Researcher: The target is galactosyldiacylglycerol synthase from an unclassified Acidobacteriota, possibly just one domain of it: MIKLYDNENENEVGIISEAQLDVLVEELADESLDEYTYNINPKVISYLEGSGADSDLITLLRRALGSRTSMELRYEPD

The starting design is an antibody Fv: VH: EVQLQESGPSLVKPSQTLSLTCSVTGDSRKISEWSWIRKFPGNKLEYMGYINIMGITYYHPSLKSRISITRDTSKNQYYLQLNSVTTEDTATYYCASNFRGVWGAGTTVTVSS VL: DIVLTQSPATLSVTPGDSVSLSCRASQSVNNFLHWYQQKSHESPRLLIKYAKVLASGIPSRFSGSGSGTDFTLSINSVETEDFGMYFCQQLYSDIHTFGGGTKLEIK

Co-folded model of the target and the binder:
Amino acid sequence: MIKLYDNENENEVGIISEAQLDVLVEELADESLDEYTYNINPKVISYLEGSGADSDLITLLRRALGSRTSMELRYEPD
Amino acid sequence: EVQLQESGPSLVKPSQTLSLTCSVTGDSRKISEWSWIRKFPGNKLEYMGYINIMGITYYHPSLKSRISITRDTSKNQYYLQLNSVTTEDTATYYCASNFRGVWGAGTTVTVSS
Amino acid sequence: DIVLTQSPATLSVTPGDSVSLSCRASQSVNNFLHWYQQKSHESPRLLIKYAKVLASGIPSRFSGSGSGTDFTLSINSVETEDFGMYFCQQLYSDIHTFGGGTKLEIK
């Protein structure tokens, strides 16, 4: 399992499977900021959904973003 | 664009270790996992295992005692070792990123005396 | 291990026919299922990702449906280049198992 963090407030936002992480890495390579960090915004989330990301992952990302226009998401081993 | 190429011996004797290298060219940032798969005579595909972007490995339980998947990220190379081979390990071996759907050309390995 | 059962094992058709290939999983794999085509002496080619999403460069006569345990690959109006082996693969579990394959052959 992989832990996800909101890099702006350092809160843990959820735990995802290896398969869900593989979707993030595969589809978001161009959104990578640095080591294990991604810039997430509504357009990025919609792109993931259209690319076939599962609904649980999409729901988690939307909740983590909340009302913000963007956030930095980081992943670590559990 | 990412390209994968397998290399290694085409003939290995029983009881020896099969060692294969996967060389990756192009933008590997889009690769989330590096898998080894083999195709037996008769077109059966067997997923052997993978190493993920964090270096964590997962192996098929039937191979767990004999398999090792490792990497050298500075060379963009990924390695398969399969110990104590028998004639039943004769197959075409592929490296792949299955989430991306990109496969190497495959390398045929025969295990024979 | 999650077992994928593909049926039929062989499907004999005439170009222009429409066909459906089945893949059934021993437990739910959500939408983490890919479909591949493999012709003789070639590497597998990704056709459908995540059960339903057409892979880049794949003709629209291919489509995928299903979720959970029951998945279907459909080919509308088979063309001569479509003959070969078809595999499903689940990517839900840590070991990404394959189905046994369906051979699509000319009648």

How does it sit?

Modeller: Every structure and outcome here is a computational prediction, not an assay result. Numbering runs sequentially along each chain. HC and LC mark the binder's heavy and light chains, and unmarked residues are the target's.

The Fv lies along an acidic helical stretch. HC R29, HC R100 and LC K49 form salt bridges with D30, E26 and E27 respectively. HC S32 hydrogen-bonds to D22, while HC I53 rests on V25 and HC F99 on A19 and D22. The light chain's loops cover A19, V23, G52 and D54.

Researcher: Take HC E33→R, HC G55→D and HC I56→R together. The glutamate grazes D22, the isoleucine grazes E18, and the glycine has no lasting contact. What is the predicted verdict?

Modeller: Beneficial, and all three carry forward. HC R33 forms a salt bridge with D22 and HC R56 with E18, although HC Y58 loses E18. HC D55 stays clear of the target. Positive charge plausibly suits this acidic surface, but no single replacement can be credited.

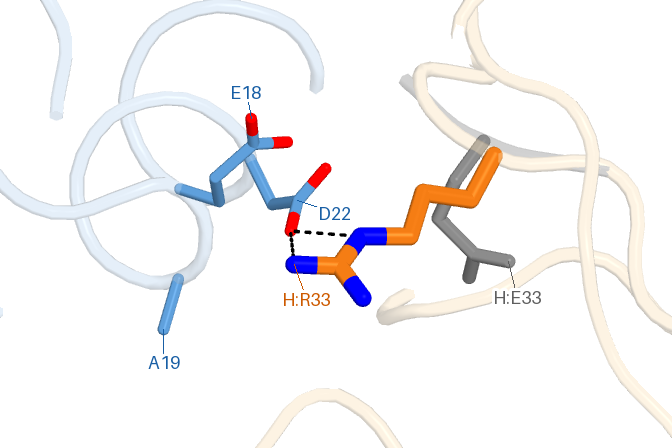
HC E33→R near E18, A19 and D22, with the old side chain gray, the new one orange and target residues blue. The close-ups each come from a single predicted structure, whose polar contacts are dashed; some don't hold up in repeat predictions, and the text doesn't count them.

Researcher: HC R33→E reverses one of those, at the arginine paired with D22. Would you estimate that it improves, impairs or maintains binding?

Modeller: It likely maintains it, so the best design so far keeps arginine. The glutamate only brushes E26, and HC Y58 regains its hydrogen bond to E18. The D22 salt bridge seems dispensable, which suggests the earlier gain owes more to the other replacements.

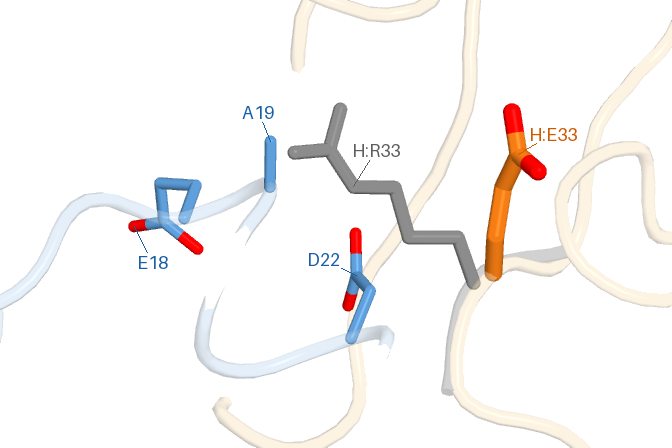
HC R33→E beside E18, A19 and D22.

Researcher: Consider HC K30→H, HC R56→N and HC S97→H. The lysine lies against A29, the arginine pairs with E18, and the serine skims E26. Can this variant out-bind the best design so far?

Modeller: No, it is predicted to fall far short. HC H30 still meets A29, but the other new residues hold nothing, and HC R29 loses A29. Giving up positive side chains against an acidic target may contribute.

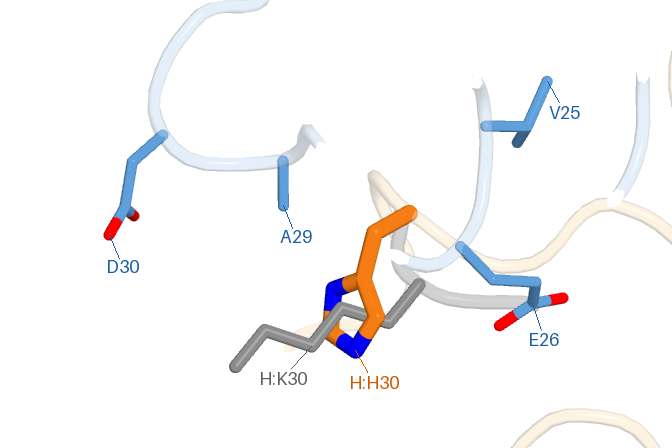
HC K30→H with V25, E26, A29 and D30.

Researcher: Which way does affinity move with HC F99→R and LC F32→V? Both phenylalanines touch A19, and the HC one also covers D22 and E26.

Modeller: Downward, in the prediction. HC R99 lies along D22, V23 and E26 without a salt bridge, LC V32 loses the target, and LC K49 loses E27. Stripping the aromatic cover from A19 is a plausible cost.

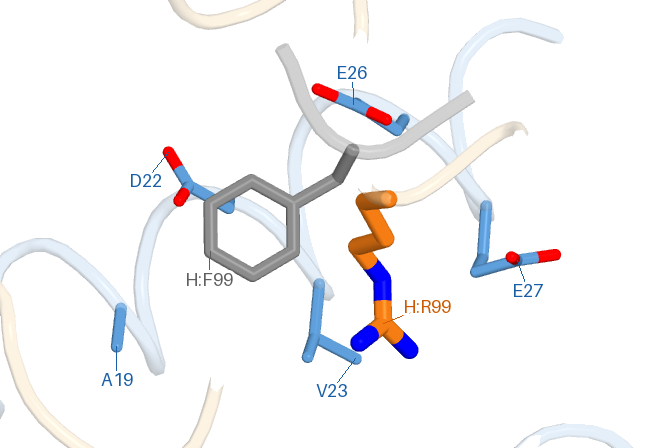
HC F99→R among A19, D22, V23, E26 and E27.

Researcher: Now HC I31→H, HC M54→A and HC N98→R. The isoleucine grazes V25 and E26, the methionine contacts I2 and P77, and the asparagine has no steady partner. Does this outperform the best design so far?

Modeller: No, it is expected to underperform badly. HC H31 hydrogen-bonds to the target's S32 and the backbone of D34 and E35, and HC R98 pairs with D22. However, HC A54 keeps only P77, and HC R29 trades A29 and D30 for E26. The new polar contacts perhaps fail to repay those losses.

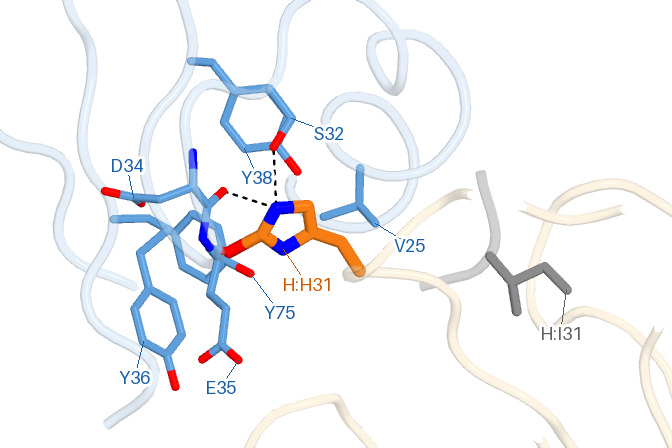
HC I31→H near the target's V25, S32, D34 and E35, with the old binder laid onto the new pose.

Researcher: Would LC F32→W alone, at the ring resting on A19, be a gain or a loss?

Modeller: A predicted loss. Tryptophan keeps A19 and adds Q20, V23 and D54, so the contacts don't explain it. The larger ring may simply fit less comfortably.

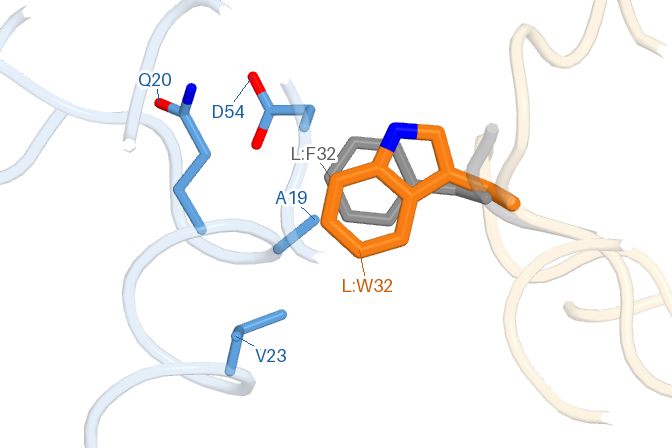
LC F32→W facing A19, Q20, V23 and D54.

Researcher: What is the verdict on HC N98→W with LC K49→R? The asparagine holds nothing steadily, and the lysine pairs with E27.

Modeller: Strongly detrimental, as modelled. LC R49 keeps E27 and adds a hydrogen bond to the S51 backbone. HC W98 presses on D22, while HC F99 loses A19 and HC M54 loses I2. Bulk at HC 98 may displace its neighbour, though its effect isn't isolated.

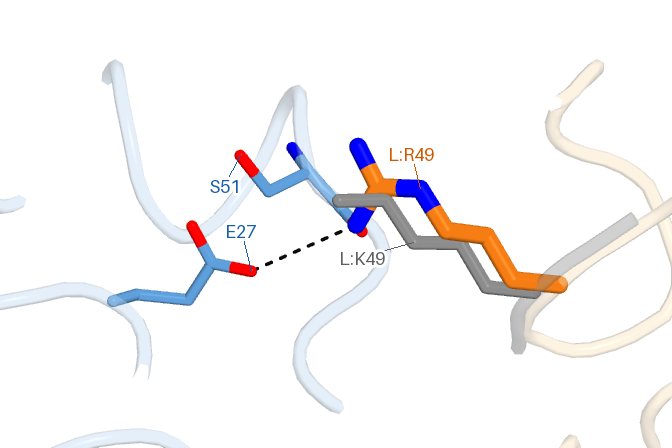
LC K49→R next to E27 and S51.

Researcher: LC N31 hydrogen-bonds to the G52 backbone and touches D54. What is your estimate for LC N31→M?

Modeller: It likely impairs binding. Methionine keeps neither contact. An exposed loop backbone probably suits a short amide that can hydrogen-bond to it, which methionine cannot imitate.

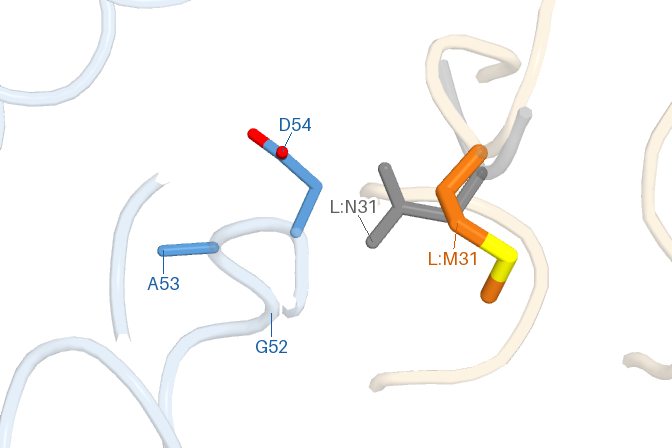
LC N31→M by G52, A53 and D54.

Researcher: Take HC R100→K, LC F32→M and LC Y50→R. The arginine grips E26, the phenylalanine meets A19, and the tyrosine covers V23 and G52. Can this beat the best design so far?

Modeller: No, its computed binding is far weaker. HC K100 stays on E26 but loses the hydrogen bond to that residue's backbone, and LC M32 hardly reaches A19. LC R50 leaves V23 and G52 for E27 and the S51 backbone. Its new salt bridge may be poor compensation for the lost aromatic packing.

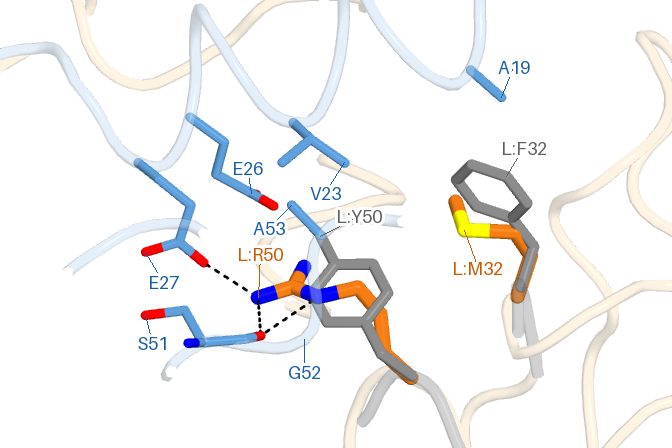
LC Y50→R and LC F32→M around A19, V23, E27, S51 and G52.

Researcher: Where does affinity go with LC F32→Y, again replacing the ring on A19?

Modeller: Upward, by prediction, and tyrosine carries forward. It keeps A19, lies against D54 and hydrogen-bonds to it. The likely advantage is a ring of the original size with a hydroxyl placed for the carboxylate, a combination that valine, methionine and tryptophan lack.

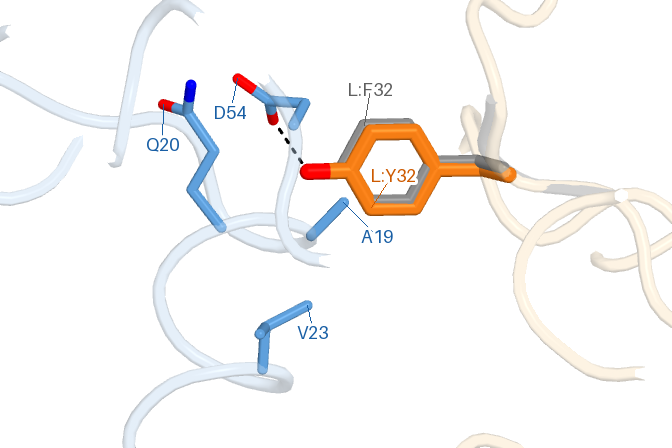
LC F32→Y facing A19, Q20, V23 and D54.

Researcher: HC S32 hydrogen-bonds to D22 and E26 and nestles against V25. Does HC S32→L outperform the best design so far?

Modeller: No, it is predicted to do far worse. Leucine touches L21, D22 and V25, but the hydrogen bonds disappear and HC I53 loses V25. This spot between carboxylates seems to need something small and polar.

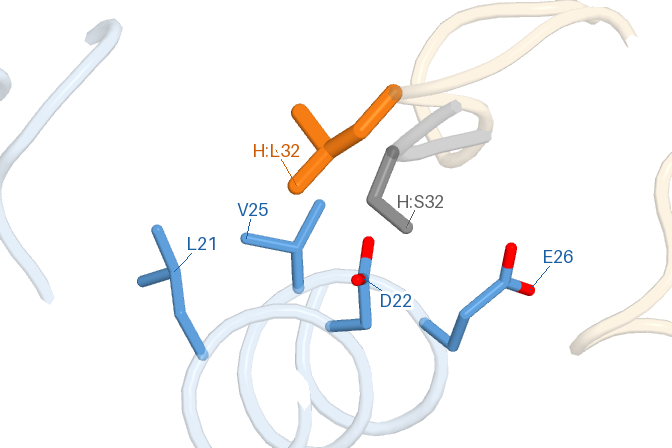
HC S32→L against L21, D22, V25 and E26.

Researcher: Consider HC F99→L, HC R100→S and LC Y50→K. The phenylalanine spans A19, D22, V23 and E26, the arginine has a salt bridge and hydrogen bonds with E26, and the tyrosine covers V23, S51 and G52. Gain or loss?

Modeller: An expected loss. HC L99 misses A19, and HC S100 holds E26 only through its own backbone. LC K50 leaves V23 and pairs with E27, which LC K49 loses. That salt bridge apparently just changes hands while packing shrinks.

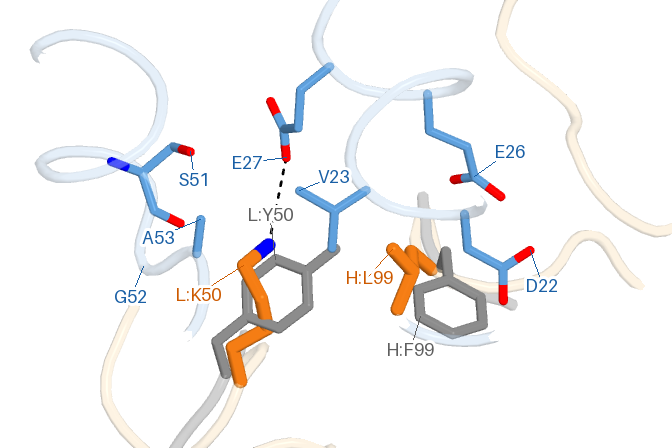
HC F99→L and LC Y50→K near D22, V23, E26, E27, S51 and G52.

Researcher: What is the verdict on HC I53→W with HC N98→G? The isoleucine sits on V25, and the asparagine has no stable contact.

Modeller: Beneficial in the prediction, so both carry forward. HC W53 spreads over L21, V25 and Y75 and hydrogen-bonds to Y75. HC G98 makes no contact, and HC R56 loses its salt bridge with E18. Fuller coverage of a hydrophobic patch is a reasonable explanation, though glycine could also help by easing the loop's shape.

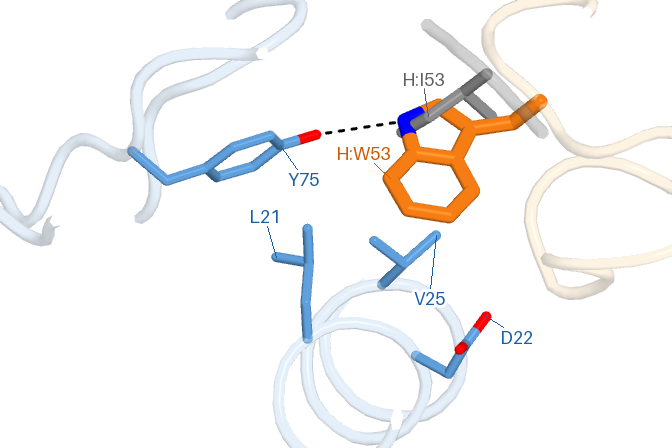
HC I53→W with L21, D22, V25 and Y75.

Researcher: HC R33 pairs with D22, and LC L91 brushes A19. What do you estimate for HC R33→H with LC L91→G?

Modeller: It likely impairs binding. HC H33 hydrogen-bonds to E18 and touches L21 and D22, while LC G91 still skims A19. The pose shifts, and HC R29 loses D30. Since glutamate was tolerated at HC 33, that shift is a likelier cause than the missing D22 salt bridge.

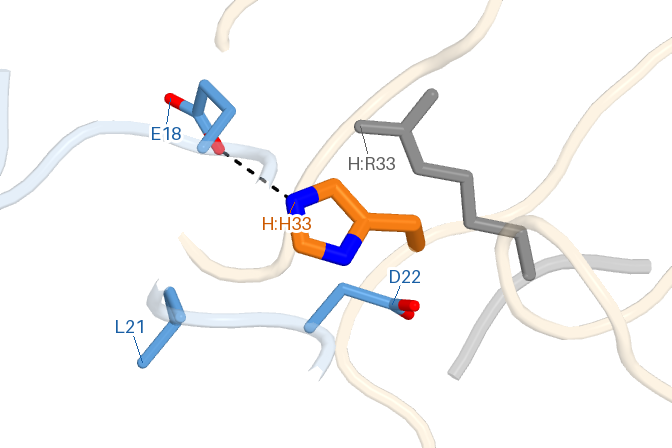
HC R33→H beside E18, L21 and D22.

Researcher: HC R100 lies on E26, hydrogen-bonding through its own backbone and to that of E26. Can HC R100→I out-bind the best design so far?

Modeller: No, it falls far short in the model. Isoleucine stays against E26 but loses the bond to its backbone, as lysine and serine did. HC S32 also loosens on E26, and HC W53 leaves V25. Arginine's long, hydrogen-bonding side chain probably helps hold the helix in place.

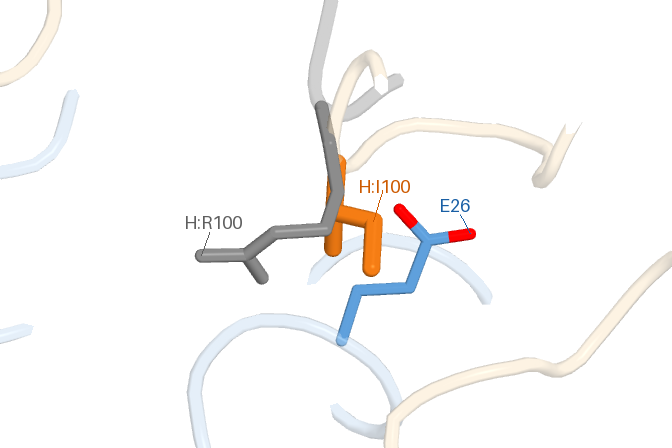
HC R100→I at E26.

Researcher: Which way does affinity move with HC F99→L and LC Y32→W? The phenylalanine spans A19, D22, V23 and E26, and the tyrosine touches A19 and hydrogen-bonds to D54.

Modeller: Sharply downward, as computed. HC L99 gains a backbone hydrogen bond to E26 but loses A19. LC W32 adds Q20 and V23 but no longer hydrogen-bonds to D54, and HC W53 slips off V25. Both replacements appeared in earlier losing variants, so either may contribute.

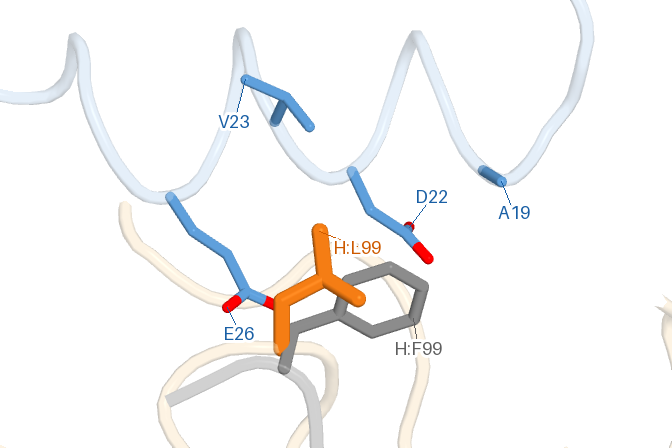
HC F99→L over A19, D22, V23 and E26.

Researcher: Which design comes out best overall?

Modeller: The one with HC E33→R, HC I53→W, HC G55→D, HC I56→R, HC N98→G and LC F32→Y. Its interface is confidently modelled, and its predicted binding is far better than the start's: VH: EVQLQESGPSLVKPSQTLSLTCSVTGDSRKISRWSWIRKFPGNKLEYMGYINWMDRTYYHPSLKSRISITRDTSKNQYYLQLNSVTTEDTATYYCASGFRGVWGAGTTVTVSS VL: DIVLTQSPATLSVTPGDSVSLSCRASQSVNNYLHWYQQKSHESPRLLIKYAKVLASGIPSRFSGSGSGTDFTLSINSVETEDFGMYFCQQLYSDIHTFGGGTKLEIK

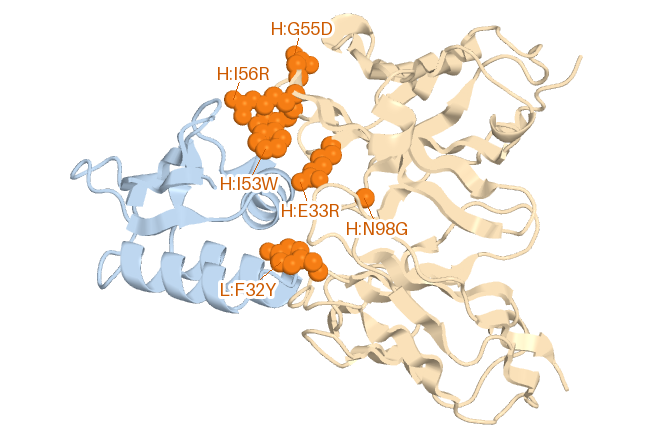
The whole final complex, with the target pale blue, the binder pale orange and the side chains that differ from the start as orange spheres.

Researcher: So what does this target want from a binder?

Modeller: The predictions favor precise hydrogen bonds flanked by aromatic packing. Single replacements give the clearest evidence: a small polar serine at HC 32 for D22 and E26, arginine at HC 100 for E26, asparagine at LC 31 for the G52 backbone, and tyrosine at LC 32 for A19 and D54.

Combined replacements suggest tryptophan at HC 53 over L21, V25 and Y75, phenylalanine at HC 99 reaching A19, and tyrosine at LC 50 on V23 and G52. They also favor a small residue at HC 98 and keeping HC R29 paired with D30.

The predictions argue against hydrophobic replacements for those polar anchors, tryptophan at LC 32, and trading aromatic rings for positive charges. Even on this acidic surface, an extra salt bridge does not reliably improve predicted binding.